# Recognition of a Bacterial N-Acetyltransferase Domain by a Helical Minibinder

The target was a bacterial N-acetyltransferase domain-containing protein, approached at a largely helical patch where aromatic and aliphatic side chains lie beside polar ones. All structures and binding effects described here were inferred by computation, and none was measured.

Target sequence: MLRLEKVNGKNVWDIVKLEVSNDQKNFVAANDISIIEAYTAITGNGYAFPFGIYEDDVPVGFLMIGFDADNYWENAPKIAKGNYNLWRPMIDRNYQGKGLGRKAVRLALDFINTFPCGAAEYCWLSYEPENDVARQLYSSFGFAETDEKDGEELIAVLKL

Starting binder, 64 residues: SAVFLELLFRAIDKYPNESSQASLLEALFKAGPEPDVFEGIARRAEVDPRFRRIYEAGLDRARR

This is the structural model for those sequences.
């Protein structure tokens, strides 16, 4: 059974070992960098929830959930203000091809729908234009691409 | 905080690009790290000349 577990001092070292395939590394930051960025967000009066993704007792992936990124990112997209985002989702290369990415996105959206930082209208995310796997996955949850970009990445939104 | 410092230093040592390391520290300093985290970073800069260069670059960028 798949679950999210908050990153902490006991599990961080198992989570930072997880890696995507070499051809995917252009699309997602390494987990150690992502966790450092979560700390930076929190200390900058923002919100970040770094999670390990577990199948039973085995760490198989990582994702982060943020809120109101405009509050602490100088160049945050307009959609970030007052909204949740899903960022840095990854499944370790040895566990891919088993539908775990879809299940992880479901778990993340379930967490967001508890409104841990208060009610919000949207969840947003971004991906490189050439990342067809991400586009198809998020579209299947109802995310719709927008005119707004995050750097070169396309922004997609889901109404909560 | 001790776990975060260990994570940070392992990441710095793993990724040898000094500009990227300085940018990472810049973001951290702009956000305002916990005092014991900042002190730990400063202590390493006192004893590690290569890290000191990166530390000074990150601090200078954050003050802009």
């Amino acid at each position: 059974m798949l679950r999210l577990e908050k990153v902490n001092g006991k599990n961080v070292w198992d989570i930072v070992k997880l890696e995507v395939s070499n051809d995917q590394k252009n699309f997602v930051a390494a987990n150690d960098i992502s966790i450092i960025e979560a700390y930076t967000a929190i200390t900058g009066n923002g919100y970040a929830f770094p999670f390990g993704i577990y199948e039973d007792d085995v760490p198989v992936g990582f994702l982060m959930i943020g809120f109101d990124a405009d509050n602490y990112w100088e160049n945050a997209p307009k959609i970030a203000k007052g909204n949740y985002n899903l960022w840095r989702p990854m499944i370790d290369r040895n566990y891919q091809g088993k539908g775990l990415g879809r299940k992880a996105v479901r778990l993340a959206l379930d967490f967001i729908n508890t409104f841990p930082c208060g009610a919000a209208e949207y969840c947003w995310l971004s991906y490189e234009p050439e990342n067809d796997v991400a586009r198809q996955l998020y579209s299947s949850f109802g995310f719709a691409e927008t005119d707004e970009k995050d750097g070169e990445e396309l922004i997609a939104v889901l109404k909560l | 905080s001790a776990v975060f410092l260990e994570l940070l230093f392992r990441a710095i040592d793993k990724y040898p690009n000094e500009s990227s390391q300085a940018s990472l520290l810049e973001a951290l300093f702009k956000a305002g790290p916990e005092p014991d985290v900042f002190e730990g970073i400063a202590r390493r800069a006192e004893v590690d000349p290569r890290f000191r260069r990166i530390y000074e670059a990150g601090l200078d960028r954050a003050r802009r």

In the starting model, the binder's first helix lay across target W13 and I36, with binder F4 reaching target Y39 and binder K14 forming a salt bridge to target D32. The second helix met target I36, Y39 and T40, and the following loop touched target Y39 through binder E34.

Each candidate was made by swapping binder residues in the incumbent, the best design so far, and was compared with it.

## 1. F4->W, R10->L, Y15->P, P33->V

This candidate scored far below the incumbent. Binder F4 had rested on target I36 and Y39, binder R10 on target W13, and binder Y15 had hydrogen-bonded to target D32; binder P33 was peripheral. Proline cannot supply tyrosine's hydrogen bond, but no reliable pose emerged to show which swap mattered.

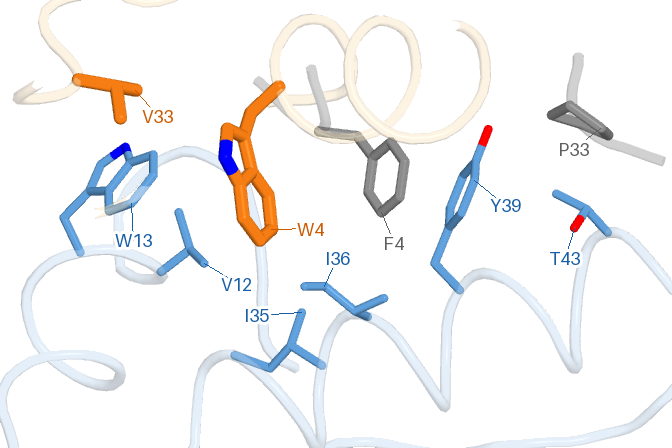
F4->W and P33->V near target W13, I36, Y39 and T43, with old side chains gray, new ones orange and target residues blue. These views use one predicted model apiece and draw its polar contacts as dashes; the text follows the consensus of the predictions, so the two can differ.

## 2. Q21->K, R44->K

The pair was computed to be strongly unfavorable. Neither position, in the second and third helices respectively, held a steady target contact before or after. Elsewhere, binder L24 left target I36, while binder A11 gained target D32 and binder L28 gained target T40. These shifts do not readily explain so large a decline.

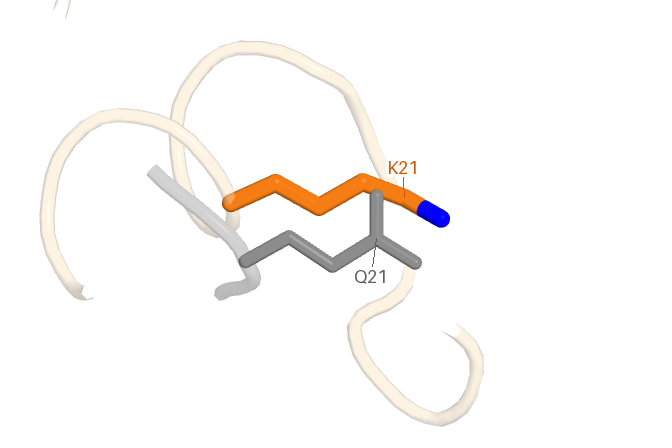
Q21->K, with no target residue near enough to be drawn.

## 3. R10->N, Y15->R, A31->Q, E34->S

The result was a much poorer predicted binder, with no dependable placement on the target. Binder R10 and E34 had lain against target W13 and Y39, and their shorter replacements may have lacked the reach. The swaps also altered binder Y15, beside target D32 and I33, and enlarged binder A31, against target T40.

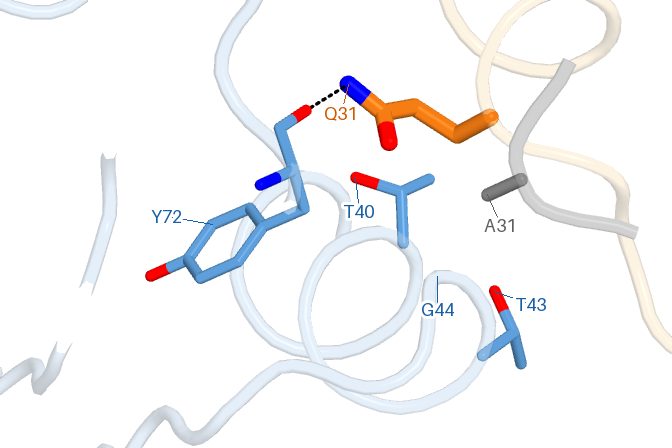
A31->Q beside target T40, T43 and G44.

## 4. D13->E, A31->G, R44->H, D60->E

Together these swaps scored below the incumbent. Binder A31 had touched target T40, whereas the glycine made a backbone hydrogen bond to target T43. The other swapped positions had no lasting target contact in either form, and binder V3 lost target G9. A new hydrogen bond thus did not guarantee a better prediction.

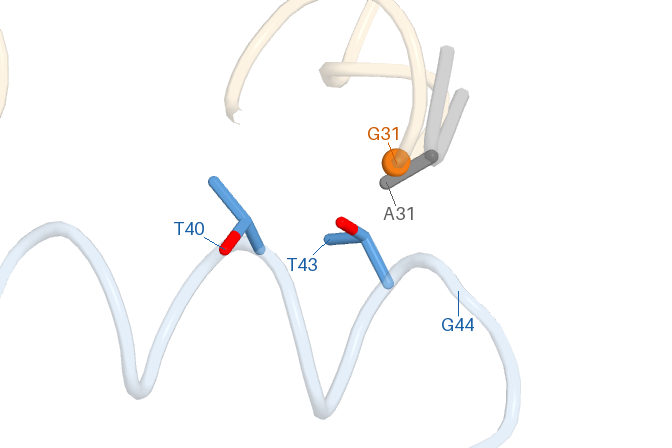
A31->G beside target T40, T43 and G44.

## 5. F4->L, E34->L

This combination was computed to be highly unfavorable, and its pose was uncertain. Both original residues had engaged target Y39, binder F4 by packing and binder E34 by packing and hydrogen bonding. Leucine offers neither an aromatic face nor a polar tip, so the hold on that tyrosine may have suffered from both sides.

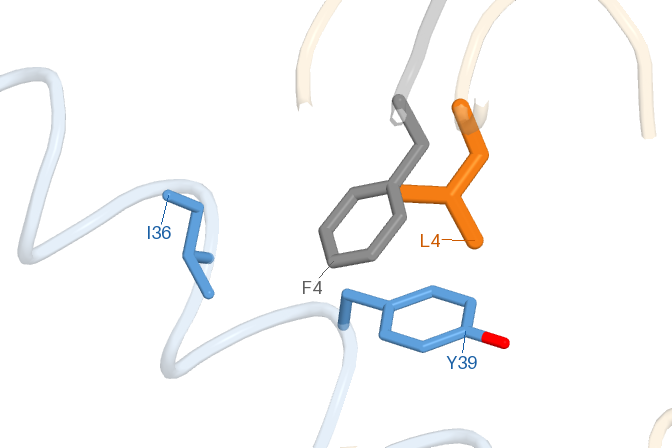
F4->L near target I36 and Y39.

## 6. F4->L, E6->A

The candidate fell far below the incumbent in score and could not be placed reliably. Binder F4 had covered target I36 and Y39, and binder E6 had leaned on target W13. Even a charged side chain can pack through its methylene groups, which alanine lacks, though either swap could have been responsible.

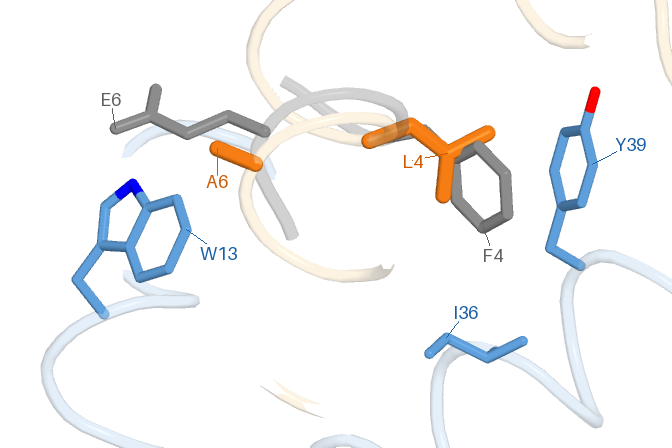
F4->L and E6->A near target W13, I36 and Y39.

## 7. A27->M, L28->V, A31->G, V47->T

This candidate was a better predicted binder and became the incumbent, carrying all four swaps forward. In the second helix, binder A27 had only grazed target T40, whereas the long, flexible methionine lay across target I36, E37 and T40. Binder position 28 exchanged target Y39 for T40. Binder G31 gave up alanine's contact with target T40 and made backbone hydrogen bonds to target T43 and G44. Binder position 47 stayed off the interface, while binder L24 gained target I33.

Methionine plausibly filled vacant space while glycine let the backbones approach. No swap was isolated, however, and the same glycine had appeared in the lower-scoring candidate 4.

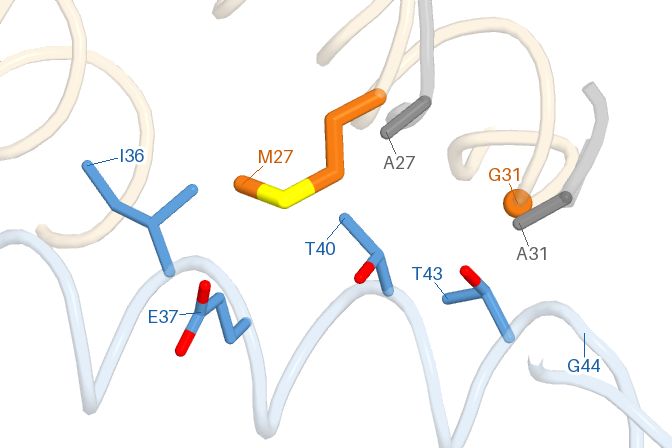
A31->G and A27->M beside target I36, E37, T40, T43 and G44.

## 8. V28->L, E34->W

These swaps made a far poorer predicted binder, without a trustworthy pose. Binder V28 had sat against target T40, and binder E34 had hydrogen-bonded to target Y39. Tryptophan replaced the carboxylate with a bulky ring that may not have suited this loop, although the return to leucine could also have contributed.

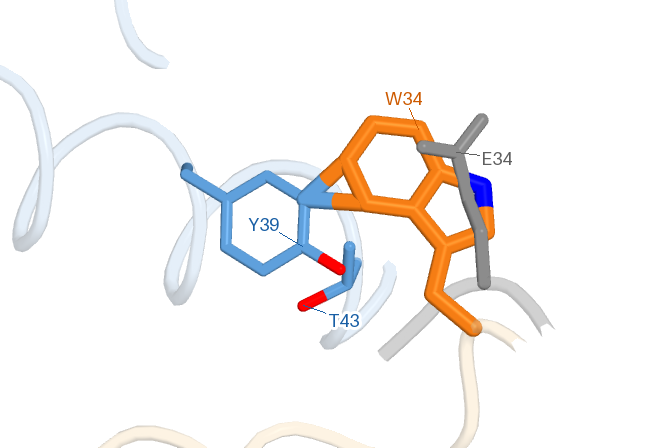
E34->W near target Y39 and T43.

## 9. V3->L, R10->F, L24->K, K30->R

The set was computed to be very unfavorable, and no clear binding mode remained. In the incumbent, binder V3 and R10 touched target W13, binder L24 met target I33 and I36, and binder K30 formed a salt bridge with target E74. Placing lysine's charge against isoleucines was one plausible cost.

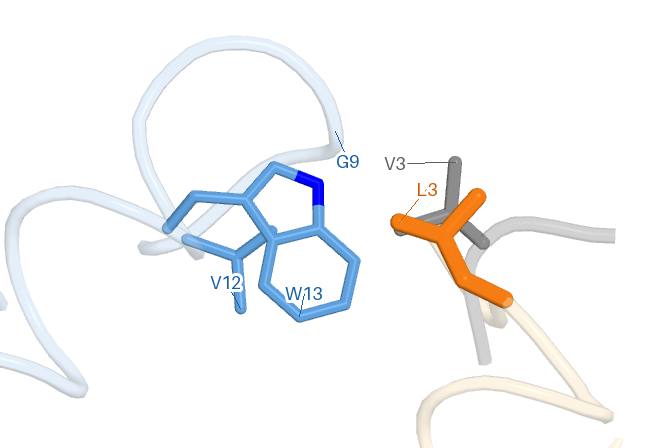
V3->L near target G9, V12 and W13, with the variant laid onto the earlier design's pose.

## 10. E6->V, V28->E

This pair scored far below the incumbent and gave no settled pose. Binder E6 had contacted target W13, and binder V28 target T40. The valine shortened the first helix's reach toward the tryptophan, while the glutamate put a charge at a packing position, where shedding water might have been costly.

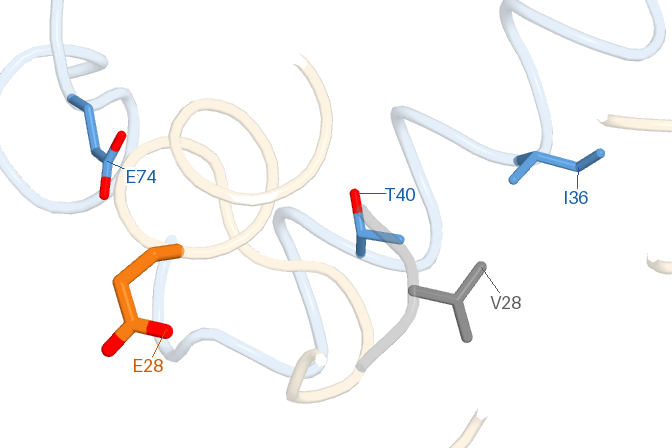
V28->E near target I36, T40 and E74, with the variant laid onto the earlier design's pose.

## 11. Y15->Q, D60->E

The candidate scored above the incumbent and replaced it, so both swaps were kept. Binder Y15, in the loop after the first helix, had rested on target I33, which the glutamine only brushed. Binder position 60, in the fourth helix, had no steady target contact either way, and binder L24 lost target I36. The contacts do not explain the gain, but they suggest that the tyrosine was dispensable.

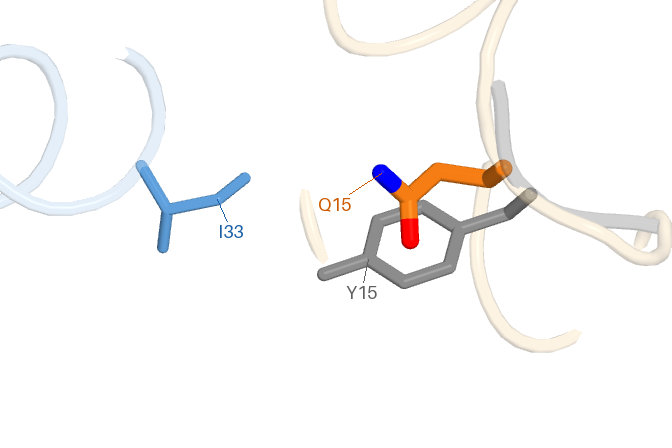
Y15->Q beside target I33.

## 12. F4->Y, R10->W

The two swaps were computed to be markedly unfavorable. Binder Y4 kept phenylalanine's contacts with target I36 and Y39, and binder W10 spread beyond target W13 to V16 and D32. Meanwhile, binder L7 lost target V12 and binder V28 lost target T40, although binder A11 and L24 gained contacts. The added bulk may have disturbed the seating of the helices.

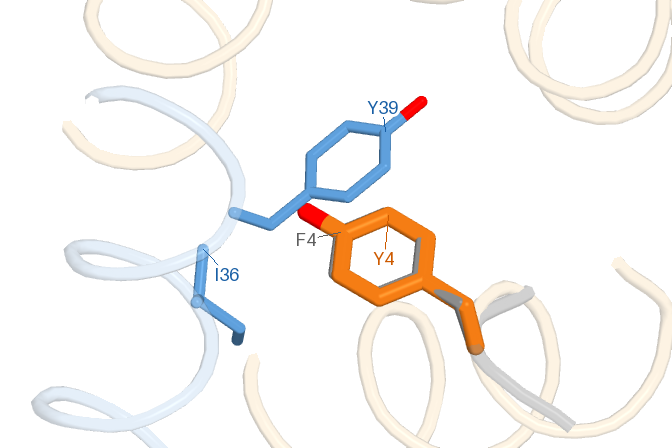
F4->Y beside target I36 and Y39.

## 13. V3->L, V28->L

This was a poorer predicted binder. Each leucine reached further than its valine: binder L3 added target V12 and W13 to G9, and binder L28 added target Y39 to T40. However, binder L7 lost target V12 and I36, suggesting that growth at the edges came at the expense of central packing.

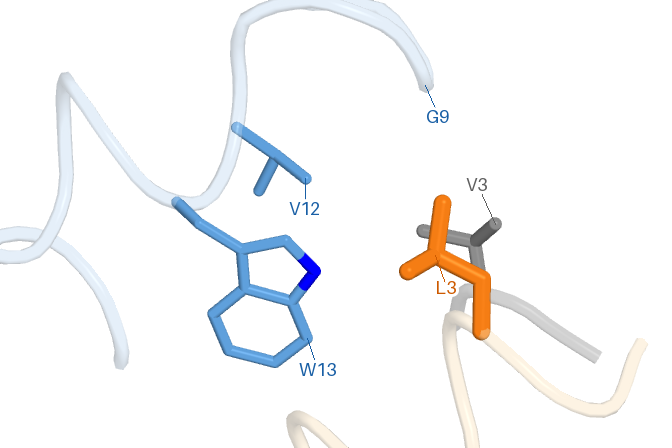
V3->L beside target G9, V12 and W13.

## 14. V3->G, F4->Y, R10->I, L24->A

The score dropped far below the incumbent's, and the pose became unreliable. Binder V3, F4, R10 and L24 had touched target G9, Y39, W13 and I33, respectively. Glycine and alanine removed nonpolar surface, and glycine may also have loosened the first helix, but the individual effects could not be separated.

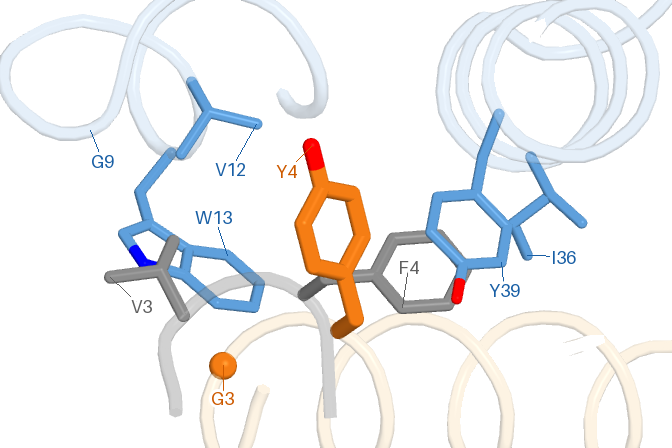
F4->Y and V3->G near target G9, W13, I36 and Y39.

## 15. E6->K, L8->G, L24->S, E34->F

A much poorer predicted binder resulted, again without a credible pose. Binder L8 and L24 had covered target I36 and I33, a task ill suited to glycine and serine. The other swaps reversed the charge beside target W13 and removed the carboxylate beside target Y39.

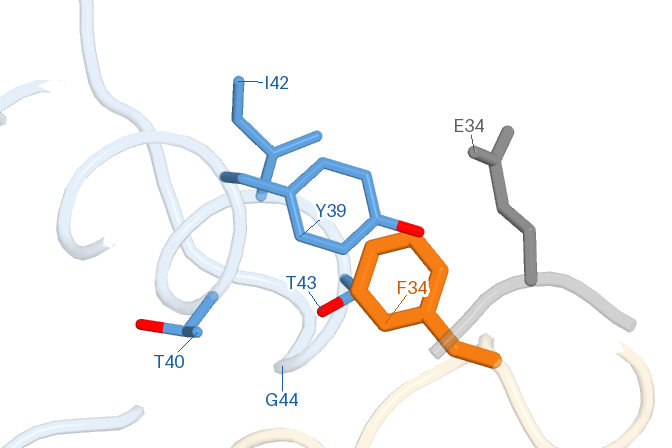
E34->F near target Y39, T40 and T43, with the variant laid onto the earlier design's pose.

## 16. F4->V, G32->Y

This candidate was computed to be unfavorable. Binder V4 kept target Y39 but no longer reached I36, apparently too short to span them as phenylalanine had. Binder loop position 32 merely skimmed target T43 as either residue. Binder L7 also lost target V12, and binder M27 lost target T40.

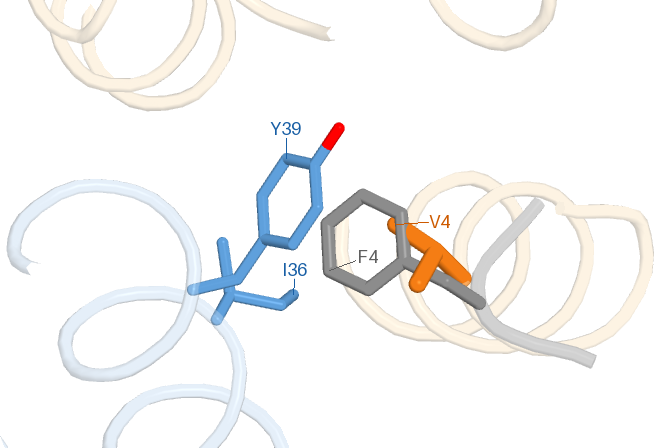
F4->V beside target I36 and Y39.

## 17. A11->R, G31->L

The pair scored far below the incumbent. Binder R11 settled against target D32, I33 and I36, which alanine had scarcely reached, and formed a salt bridge with D32. Binder L31 touched target T40 but lost glycine's backbone hydrogen bonds to target T43 and G44. Binder L7, L24 and M27 each lost contact as well, so the larger side chains may have propped the surfaces apart.

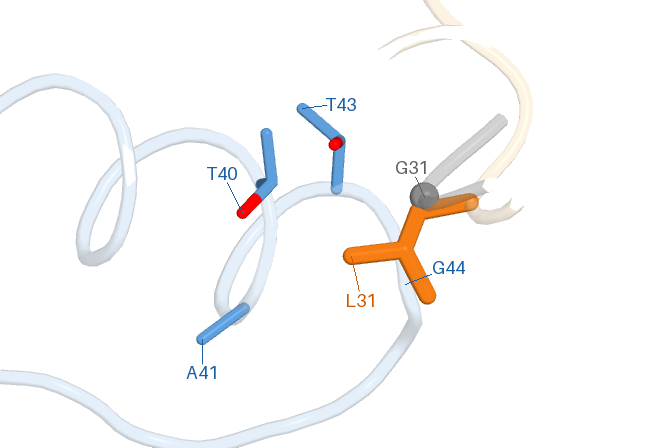
G31->L beside target T40, T43 and G44.

## 18. L8->A, A11->V, K14->Y, E34->L

These swaps were computed to be strongly unfavorable. Binder A8 nearly lost target I36, while binder V11 gained packing against target D32 and I36. Binder Y14 could not replace lysine's salt bridge to target D32, and binder L34 kept only the backbone hydrogen bond to target Y39. The added nonpolar contact apparently did not offset these losses.

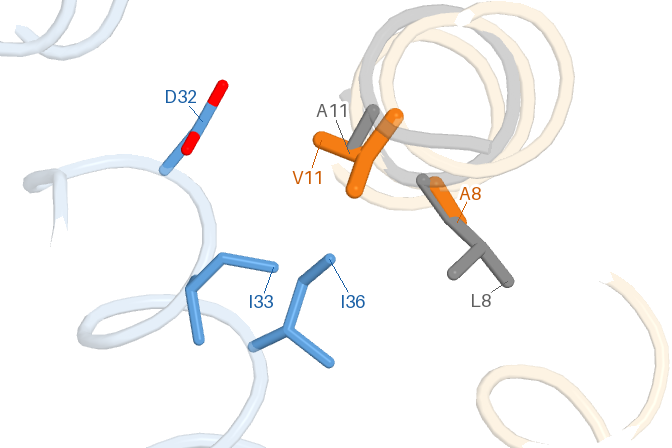
A11->V and L8->A beside target D32, I33 and I36.

## The resulting design

The best design overall was candidate 11, which carried Y15->Q, A27->M, L28->V, A31->G, V47->T and D60->E. It scored far above the starting binder, and its interface was modelled with confidence.

Final binder: SAVFLELLFRAIDKQPNESSQASLLEMVFKGGPEPDVFEGIARRAETDPRFRRIYEAGLERARR

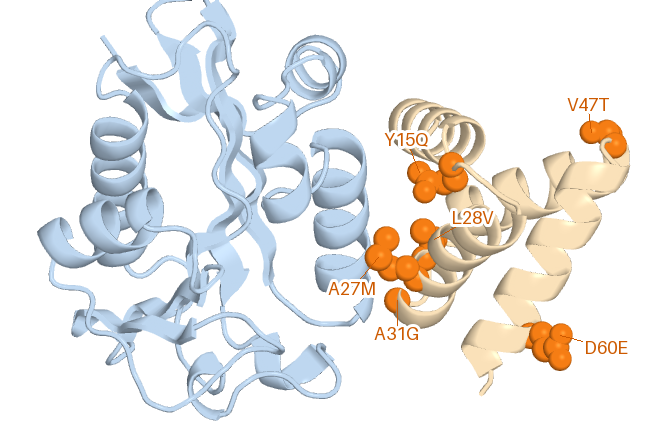
The final complex, with the target pale blue, the binder pale orange and side chains that differ from the start as orange spheres.

## What the target wants

The predictions favored a nonpolar core around target I36, supplied by binder F4, L7, L8 and M27, with binder L24 on target I33. Binder L7, which also reached target V12, W13, D32 and I35, was never varied. Every candidate that replaced F4 scored lower, whether with an aromatic or an aliphatic residue.

Around that core, the models favored long charged side chains: binder E6 and R10 against target W13, K14 paired with target D32, and E34 hydrogen-bonded to target Y39. They also favored compact residues at close approaches, with binder V3 by target G9, V28 on target T40, and G31 bonding through its backbone to target T43 and G44.

Swaps always came in groups, so these preferences remain inferences. On that footing, the predictions argued against trimming the core or making it polar, replacing the charged rim with hydrophobic residues, and adding bulk that gained local contacts while displacing established ones.